Substitutions in a nanobody against the bacterial UPF0301 protein E2O60_01860

Target sequence: MTEDKANLVDKCLIATPAIKDPLFASSLVYICEHSKDGTMGLVVNHQTSQTLEDIFIQLDIECLDEAIKQQPVFIGGPVQLEQGFVLHTTTENWQKSAEISPGIHLTSSMDILQAIADNKGPEDYLVILGFSGWAAGQLESELQQNSWLTSASGAELLFHKQPGDKWQMAFDTLGFDISMLSPVSGNA

Starting nanobody sequence: QVQLQESGGGLVQAGGSLRLSCAASGIPISSVDAAWYRQTPGKQRERIAIIYKDGSINYVDSVKGRFTISRDDAKNTMYLQMNSLIPEDTAVYYCNLIRKFKVGDWNFWGRGTQVTVSS

Predicted starting complex, target first:
């Protein structure tokens, strides 16, 4: 019962009103890697102005499917913005990939993008630019300062078709009101 | 907070030698890949040498046999020994540390140090 306290892999971070950084305000962050030496996560609910069509053009990938080309591209965080990642559900052997949890994978190789363009990709996926990083001890400090709440994840939350609903969906699993975290209510 | 401090740059005549140092704080140099980059005006920054976390080393062809990358884990410092310098080696040299995750990299950069090789 006591050994799971520090393992945040496959959990979500729910940004509280204490977060003022515009990139992370109202964000839901999926934790992909977590150790004493640092943490990697992906914001999963903030879209860029780009679509998959923009990515395919940049990579010289042909795609003829208009629905695929219109899929949104997300910003996962400020680190390595030139690198695309695909968070997805397939178990195929992709060249540079990691299993985060049973049924949830993260791939950074171009082979998955080619498969998506050919309509042979995973059923559920997010295409994400960049990632969020925390140095050793940084995430723990931010949790102590109530900058984040932690919640369970899952494919239904991560791949929900209305990204703007994800924050509230995750928060609703916690069973309490966000106003319980605010030191001052809003009427001056 | 990770900080990188380069030193050892300067003016040297062709055929001469310099040793660059990169002192790191806030991150163990033994836990990351460590690299030297250089940039000449009007060109992209290029990686010229890397020492991986496992100790393996790679160089670009233009510096092989002339430059040697090394690290001292006890001093948390990376080095670049540069021998047989030529005017084409004139550039700003940058220290780079790379924390690798399974599918992503987090890079840390120094401010750079100027190396000028005169004929």
């Amino acid at each position: 019962m006591t050994e799971d306290k520090a393992n945040l892999v496959d959990k979500c971070l729910i940004a509280t009103p204490a977060i003022k950084d515009p990139l992370f305000a109202s964000s839901l962050v999926y934790i992909c890697e977590h150790s004493k030496d640092g943490t990697m996560g992906l914001v999963v609910n903030h879209q860029t102005s780009q679509t998959l069509e923009d990515i395919f053009i940049q990579l010289d990938i042909e795609c003829l499917d208009e629905a695929i080309k219109q899929q949104p591209v997300f910003i996962g965080g400020p680190v390595q913005l030139e690198q695309g990642f695909v968070l997805h559900t397939t178990t195929e052997n992709w060249q540079k990939s990691a299993e985060i949890s049973p049924g949830i994978h993260l791939t950074s190789s171009m082979d998955i993008l080619q498969a998506i363009a050919d309509n042979k990709g995973p059923e559920d996926y997010l295409v994400i630019l960049g990632f969020s990083g925390w140095a050793a001890g940084q995430l723990e400090s931010e949790l102590q300062q109530n900058s984040w709440l932690t919640s369970a994840s899952g494919a239904e939350l991560l791949f929900h078709k209305q990204p703007g609903d994800k924050w509230q969906m995750a928060f609703d699993t916690l069973g309490f009101d966000i106003s319980m975290l605010s030191p001052v209510s809003g009427n001056a | 907070q990770v900080q990188l401090q380069e030193s050892g740059g300067g003016l040297v005549q062709a055929g001469g030698s310099l040793r660059l140092s990169c002192a790191a704080s806030g991150i163990p140099i033994s836990s990351v890949d460590a690299a030297w980059y250089r940039q000449t005006p009007g060109k992209q920054r290029e990686r010229i040498a890397i020492i991986y976390k496992d100790g393996s080393i790679n160089y670009v062809d233009s510096v092989k046999g002339r430059f040697t990358i090394s690290r001292d884990d006890a001093k948390n410092t990376m080095y670049l020994q540069m021998n047989s310098l030529i005017p084409e080696d004139t550039a700003v040299y940058y220290c780079n540390l790379i924390r690798k995750f399974k599918v992503g990299d987090w890079n840390f950069w120094g401010r750079g140090t100027q190396v000028t090789v005169s004929s």

Residues are numbered sequentially along each chain, without an antibody numbering scheme. Nothing here has been measured: the structures are computed, and each outcome is a prediction drawn from the modelled interface.

The site combines target strands, carrying Glu33, Met40, Phe85, Leu106 and Trp134, with loops carrying Asp37, Val79, Gln80 and Phe131. The starting nanobody meets it through CDR3. Its Arg99 and Asp105 form hydrogen bonds with target Asp37 and Gln80, while Phe101, Lys102, Val103 and Trp106 lie against the surrounding surface. Each trial alters the template, meaning the best design so far, and is compared with it. Substitutions always refer to the nanobody.

Trial 1. With F101H and D105K together in CDR3, predicted affinity falls sharply. In the template, Phe101 rests on target Glu33 and Met40, and Asp105 makes a backbone hydrogen bond to target Gln80. Histidine makes the ring smaller and more polar, while lysine reverses a charge. The variant has no reliable modelled pose, and either substitution could be responsible.

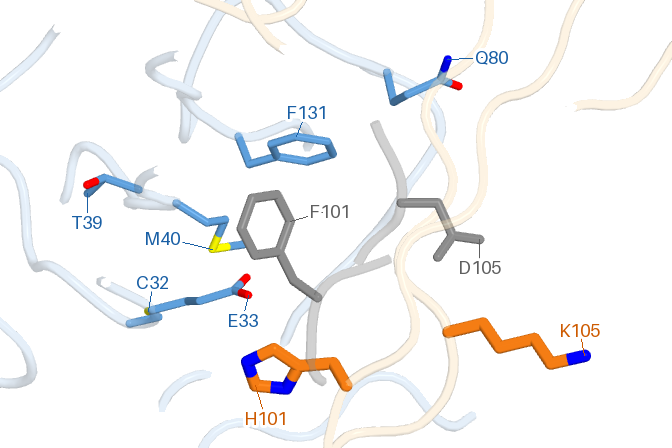
F101H and D105K near target Glu33, Met40 and Gln80, with old side chains in gray, new ones in orange and target residues in blue. These views use one predicted model apiece and draw its polar contacts as dashes; the text goes by what most predictions agree on, which may be fewer bonds.

Trial 2. W106R, also in CDR3, is computed to be strongly unfavorable. Trp106 covers target Val79, Phe131, Gly133 and Trp134, a largely nonpolar patch. Arginine replaces that rigid ring with a flexible, charged chain, which this template apparently cannot accommodate. No dependable pose emerges to show why.

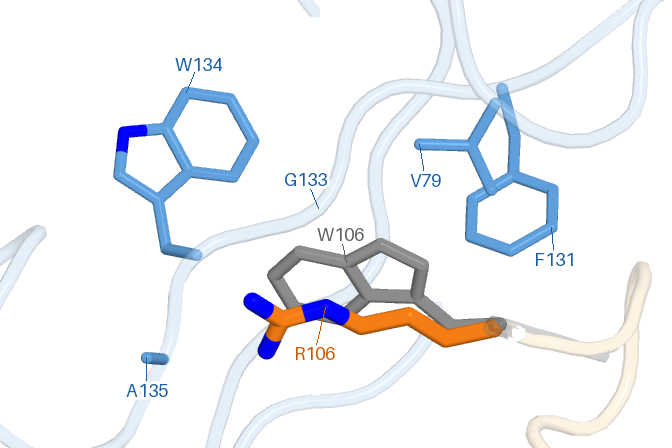
W106R, laid onto the earlier design's pose, beside target Val79, Phe131, Gly133 and Trp134.

Trial 3. Predicted affinity decreases steeply with R99N. Arg99 in CDR3 hydrogen-bonds to the backbone of target Asp37. Asparagine can also donate a hydrogen bond, but it may be too short to span the gap. This remains an inference, because the variant cannot be placed with confidence.

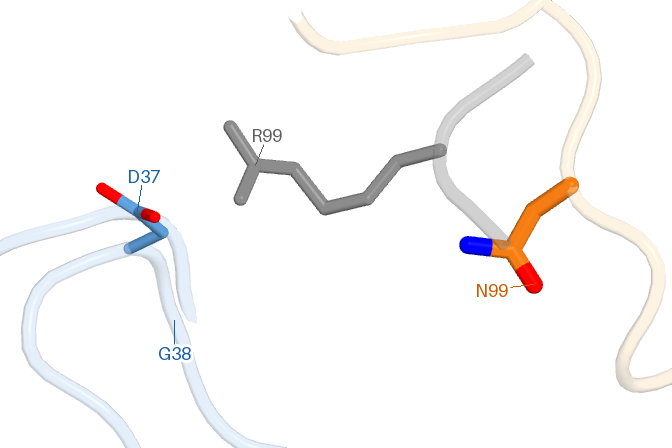
R99N, laid onto the earlier design's pose, near target Asp37 and Gly38.

Trial 4. The pair K102W and W106M brings a large fall in predicted affinity. Lys102 in CDR3 touches target Ala98 and makes a backbone hydrogen bond to target Glu33. Tryptophan adds bulk there, while methionine offers the target's Val79 and Phe131 less surface than Trp106 did. The pose is uncertain, and the effects cannot be separated.

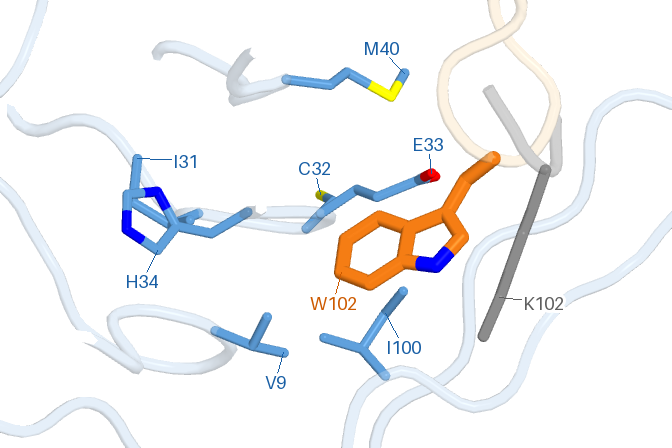
K102W, laid onto the earlier design's pose, near target Cys32, Glu33, His34 and Met40.

Trial 5. G104S is computed to be highly unfavorable. Gly104 makes no consistent contact with the target, and the variant has no trustworthy pose, so contacts do not explain the result. Glycine permits backbone angles that other residues resist, and CDR3 may need that freedom to hold its shape.

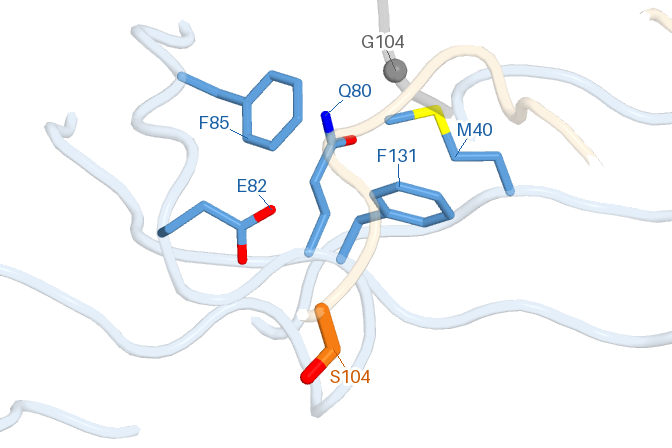
G104S, laid onto the earlier design's pose, near target Gln80, Glu82, Phe85 and Phe131.

Trial 6. With S31T in CDR1, predicted affinity rises. Ser31 has no stable contact with the target, whereas Thr31 lies against target Asp37. Elsewhere, nanobody Ile27 gains contact with target Ala135, and Arg99 gains a hydrogen bond to target Ser35. Threonine keeps the hydroxyl and adds a methyl group, which may help seat CDR1 at the edge of the site. This design becomes the template.

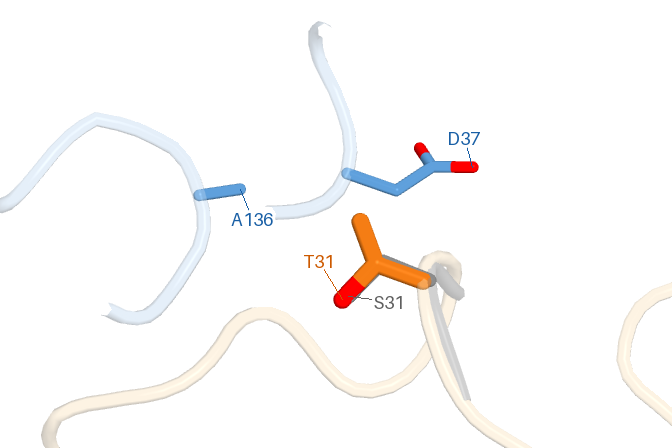
S31T near target Asp37 and Ala136, with the old binder laid onto the new pose.

Trial 7. V103L increases predicted affinity. In the current template, Val103 of CDR3 touches target Met40, Phe85, Ser97 and Leu106. Leucine keeps Ser97 and Leu106, and exchanges the others for Lys96 and Ala98. Its longer nonpolar side chain probably fits this stretch of the target better, enough to offset a lost salt bridge between nanobody Arg99 and target Glu33. The template now carries S31T and V103L.

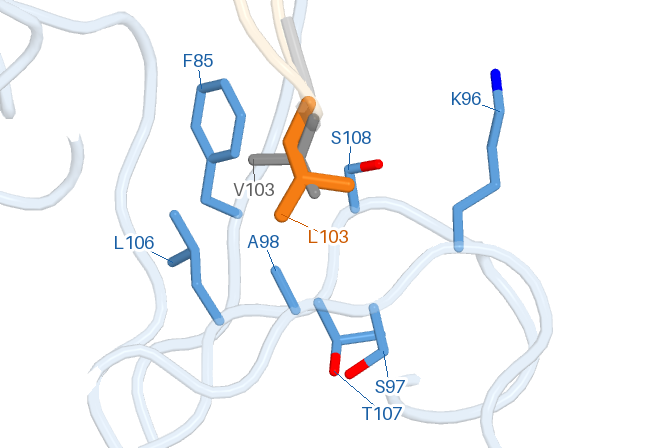
V103L among target Phe85, Lys96, Ser97, Ala98 and Leu106.

Trial 8. Combining F101K with W106I makes predicted affinity fall a long way. Phe101 now sits against target Glu33, Thr39, Met40 and Phe131. Lysine could in principle pair with the glutamate, but it is a poor substitute for a ring beside methionine and phenylalanine. Isoleucine also shrinks the side chain facing target Val79. With no credible pose, neither change can be singled out.

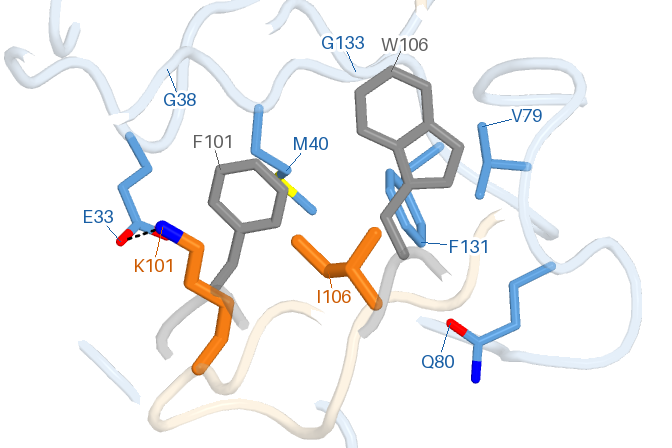
F101K and W106I near target Glu33, Met40, Val79 and Phe131.

Trial 9. T31S, which restores the original serine, together with W106E is computed to be unfavorable. Ser31 still touches target Asp37. Glu106 keeps target Val79 but loses Phe131, Gly133 and Trp134, and nanobody Arg99 loses its hold on Asp37. A short, acidic side chain seems ill suited to the nonpolar patch, although the reversal at position 31 may contribute.

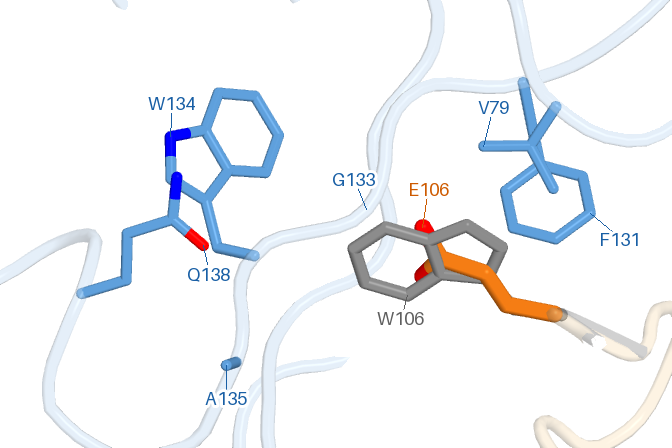
W106E beside target Val79, Phe131, Gly133 and Trp134.

Trial 10. W106R, now made alongside Thr31 and Leu103, lowers predicted affinity greatly. The tryptophan's packing against target Val79, Phe131, Gly133 and Trp134 is given up, and no convincing pose results. Those earlier substitutions are therefore not enough to make this exchange tolerable.

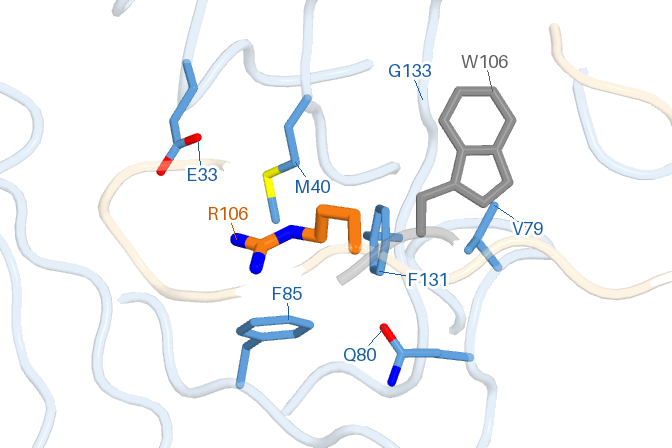
W106R near target Val79, Gln80, Phe131 and Gly133.

Trial 11. For T31R with W106V, the decrease in predicted affinity is large. Arginine replaces the compact threonine next to target Asp37, offering a complementary charge but much more bulk. Valine is probably too small to cover the patch beneath Trp106. The variant's placement is unreliable, so the share of each is unknown.

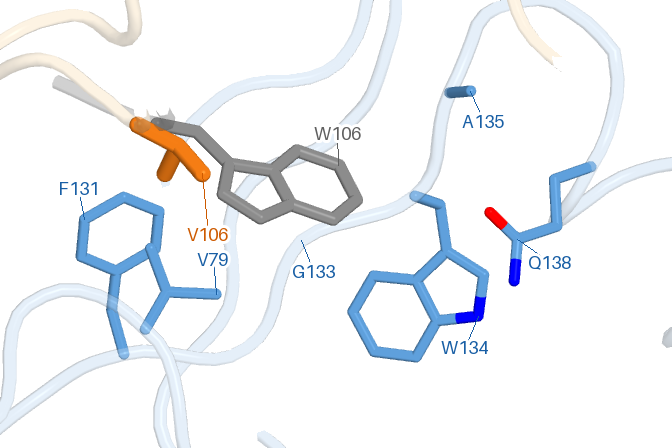
W106V, laid onto the earlier design's pose, beside target Val79, Phe131, Gly133 and Trp134.

Trial 12. F101W is computed to be very unfavorable. Tryptophan preserves aromatic character but enlarges the ring that lies among target Glu33, Thr39, Met40 and Phe131. No firm pose is found, and one plausible reading is that this space has little room to spare.

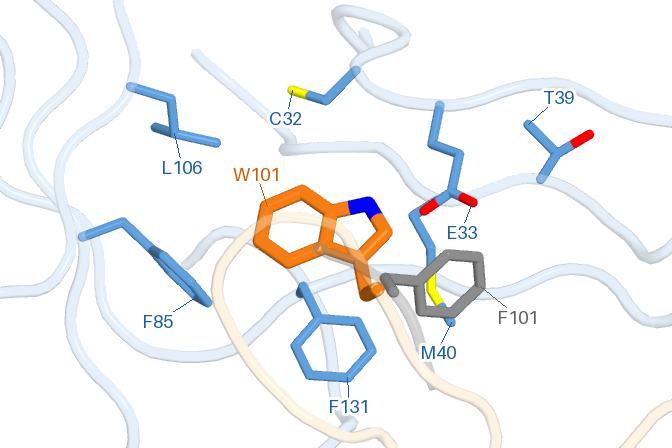
F101W among target Glu33, Thr39, Met40 and Phe131.

Trial 13. Predicted affinity falls steeply with F101L. Leucine stays hydrophobic but lacks the flat face that Phe101 presents to target Met40 and Phe131, and the pose is again unresolved. Since both a larger aromatic and a smaller aliphatic residue fare badly, the position appears to select for phenylalanine's particular shape.

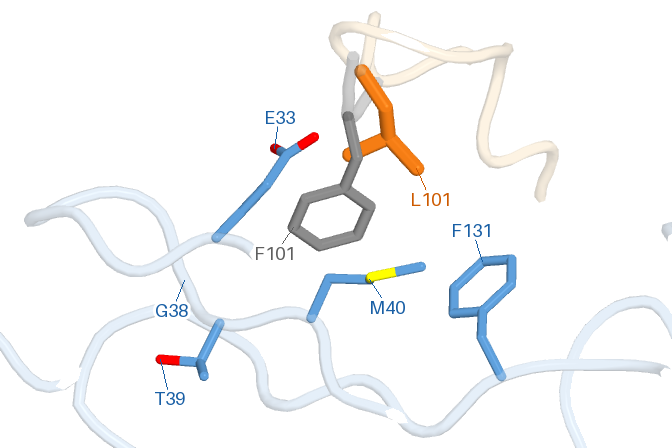
F101L near target Glu33, Thr39, Met40 and Phe131.

Trial 14. R99D with L103Y causes a large decrease in predicted affinity. Aspartate removes the donor that bonds to the backbone of target Asp37 and brings like charges together. Tyrosine puts a bigger, hydroxyl-bearing ring where Leu103 meets target Lys96, Ser97, Ala98 and Leu106. Repulsion or crowding could be at work, but there is no secure pose to distinguish them.

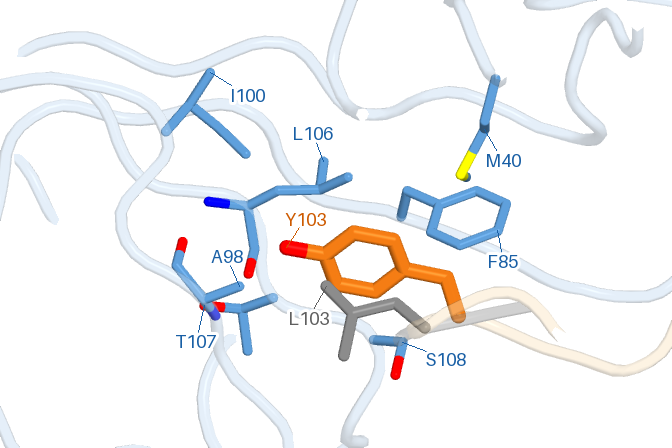
L103Y, laid onto the earlier design's pose, near target Phe85, Ala98, Leu106 and Ser108.

Trial 15. With R99Q and W106R together, predicted affinity rises. Gln99 keeps the hydrogen bond to the backbone of target Asp37 and adds one to the backbone of target Trp134. Arg106 loses tryptophan's contact with Trp134 but still lies along target Val79, Phe131 and Gly133, and hydrogen-bonds to the Gly133 backbone. Nanobody Leu103 loses contact with target Ser97. Both substitutions are kept.

The comparison with trial 10 is informative, because W106R alone is strongly unfavorable in the prediction on this same template. Glutamine at 99 thus changes how Arg106 fares, perhaps by removing a nearby positive charge while retaining a reach that asparagine lacks. R99Q is not tried alone, so its effect beside Trp106 is unknown.

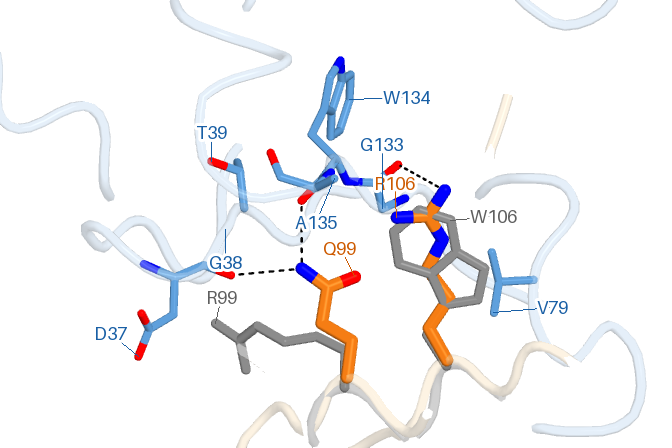
R99Q and W106R near target Asp37, Val79, Gly133 and Trp134.

The best design overall is that of trial 15, carrying S31T, R99Q, V103L and W106R. Its interface is modelled with confidence, and its predicted affinity is far above that of the starting nanobody.

Final nanobody sequence: QVQLQESGGGLVQAGGSLRLSCAASGIPISTVDAAWYRQTPGKQRERIAIIYKDGSINYVDSVKGRFTISRDDAKNTMYLQMNSLIPEDTAVYYCNLIQKFKLGDRNFWGRGTQVTVSS

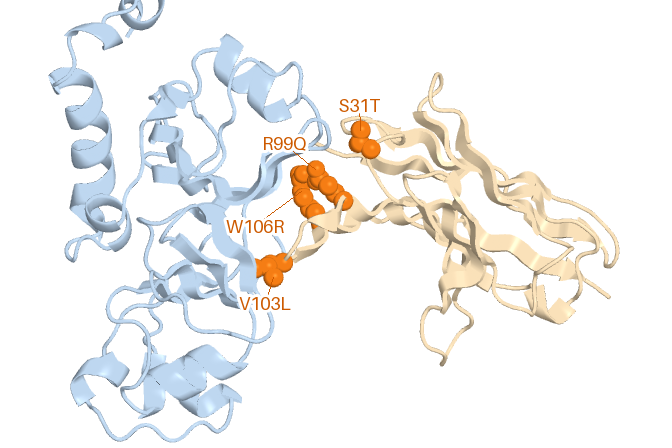
The whole final complex, with the target in pale blue, the binder in pale orange and side chains that differ from the start as orange spheres.

Against this target, the predictions favor an interface carried by CDR3. They favor phenylalanine at 101 against target Met40 and Phe131, leucine at 103 against target Lys96 and Leu106, and glycine at 104. Position 99 appears to need a hydrogen-bond donor long enough to reach the backbone of target Asp37, and position 106 a side chain large enough to cover target Val79, Phe131 and Gly133. Arg99 with Trp106 serves, and Gln99 with Arg106 is predicted to do better.

Around this core, the predictions favor threonine at 31 beside target Asp37, which also forms a salt bridge with Lys53 of CDR2 in the final model. Nanobody Ile27 and Pro28 rest on target Ala135 and Ala136. Lys102 and Asp105 retain backbone hydrogen bonds to target Glu33 and Gln80, though neither is varied alone. The predictions argue against resizing Phe101, adding a side chain at 104, shortening 99 to asparagine, or placing arginine at both 99 and 106. Smaller or acidic residues at 106 also look unpromising, although they are only tried in combination with other substitutions.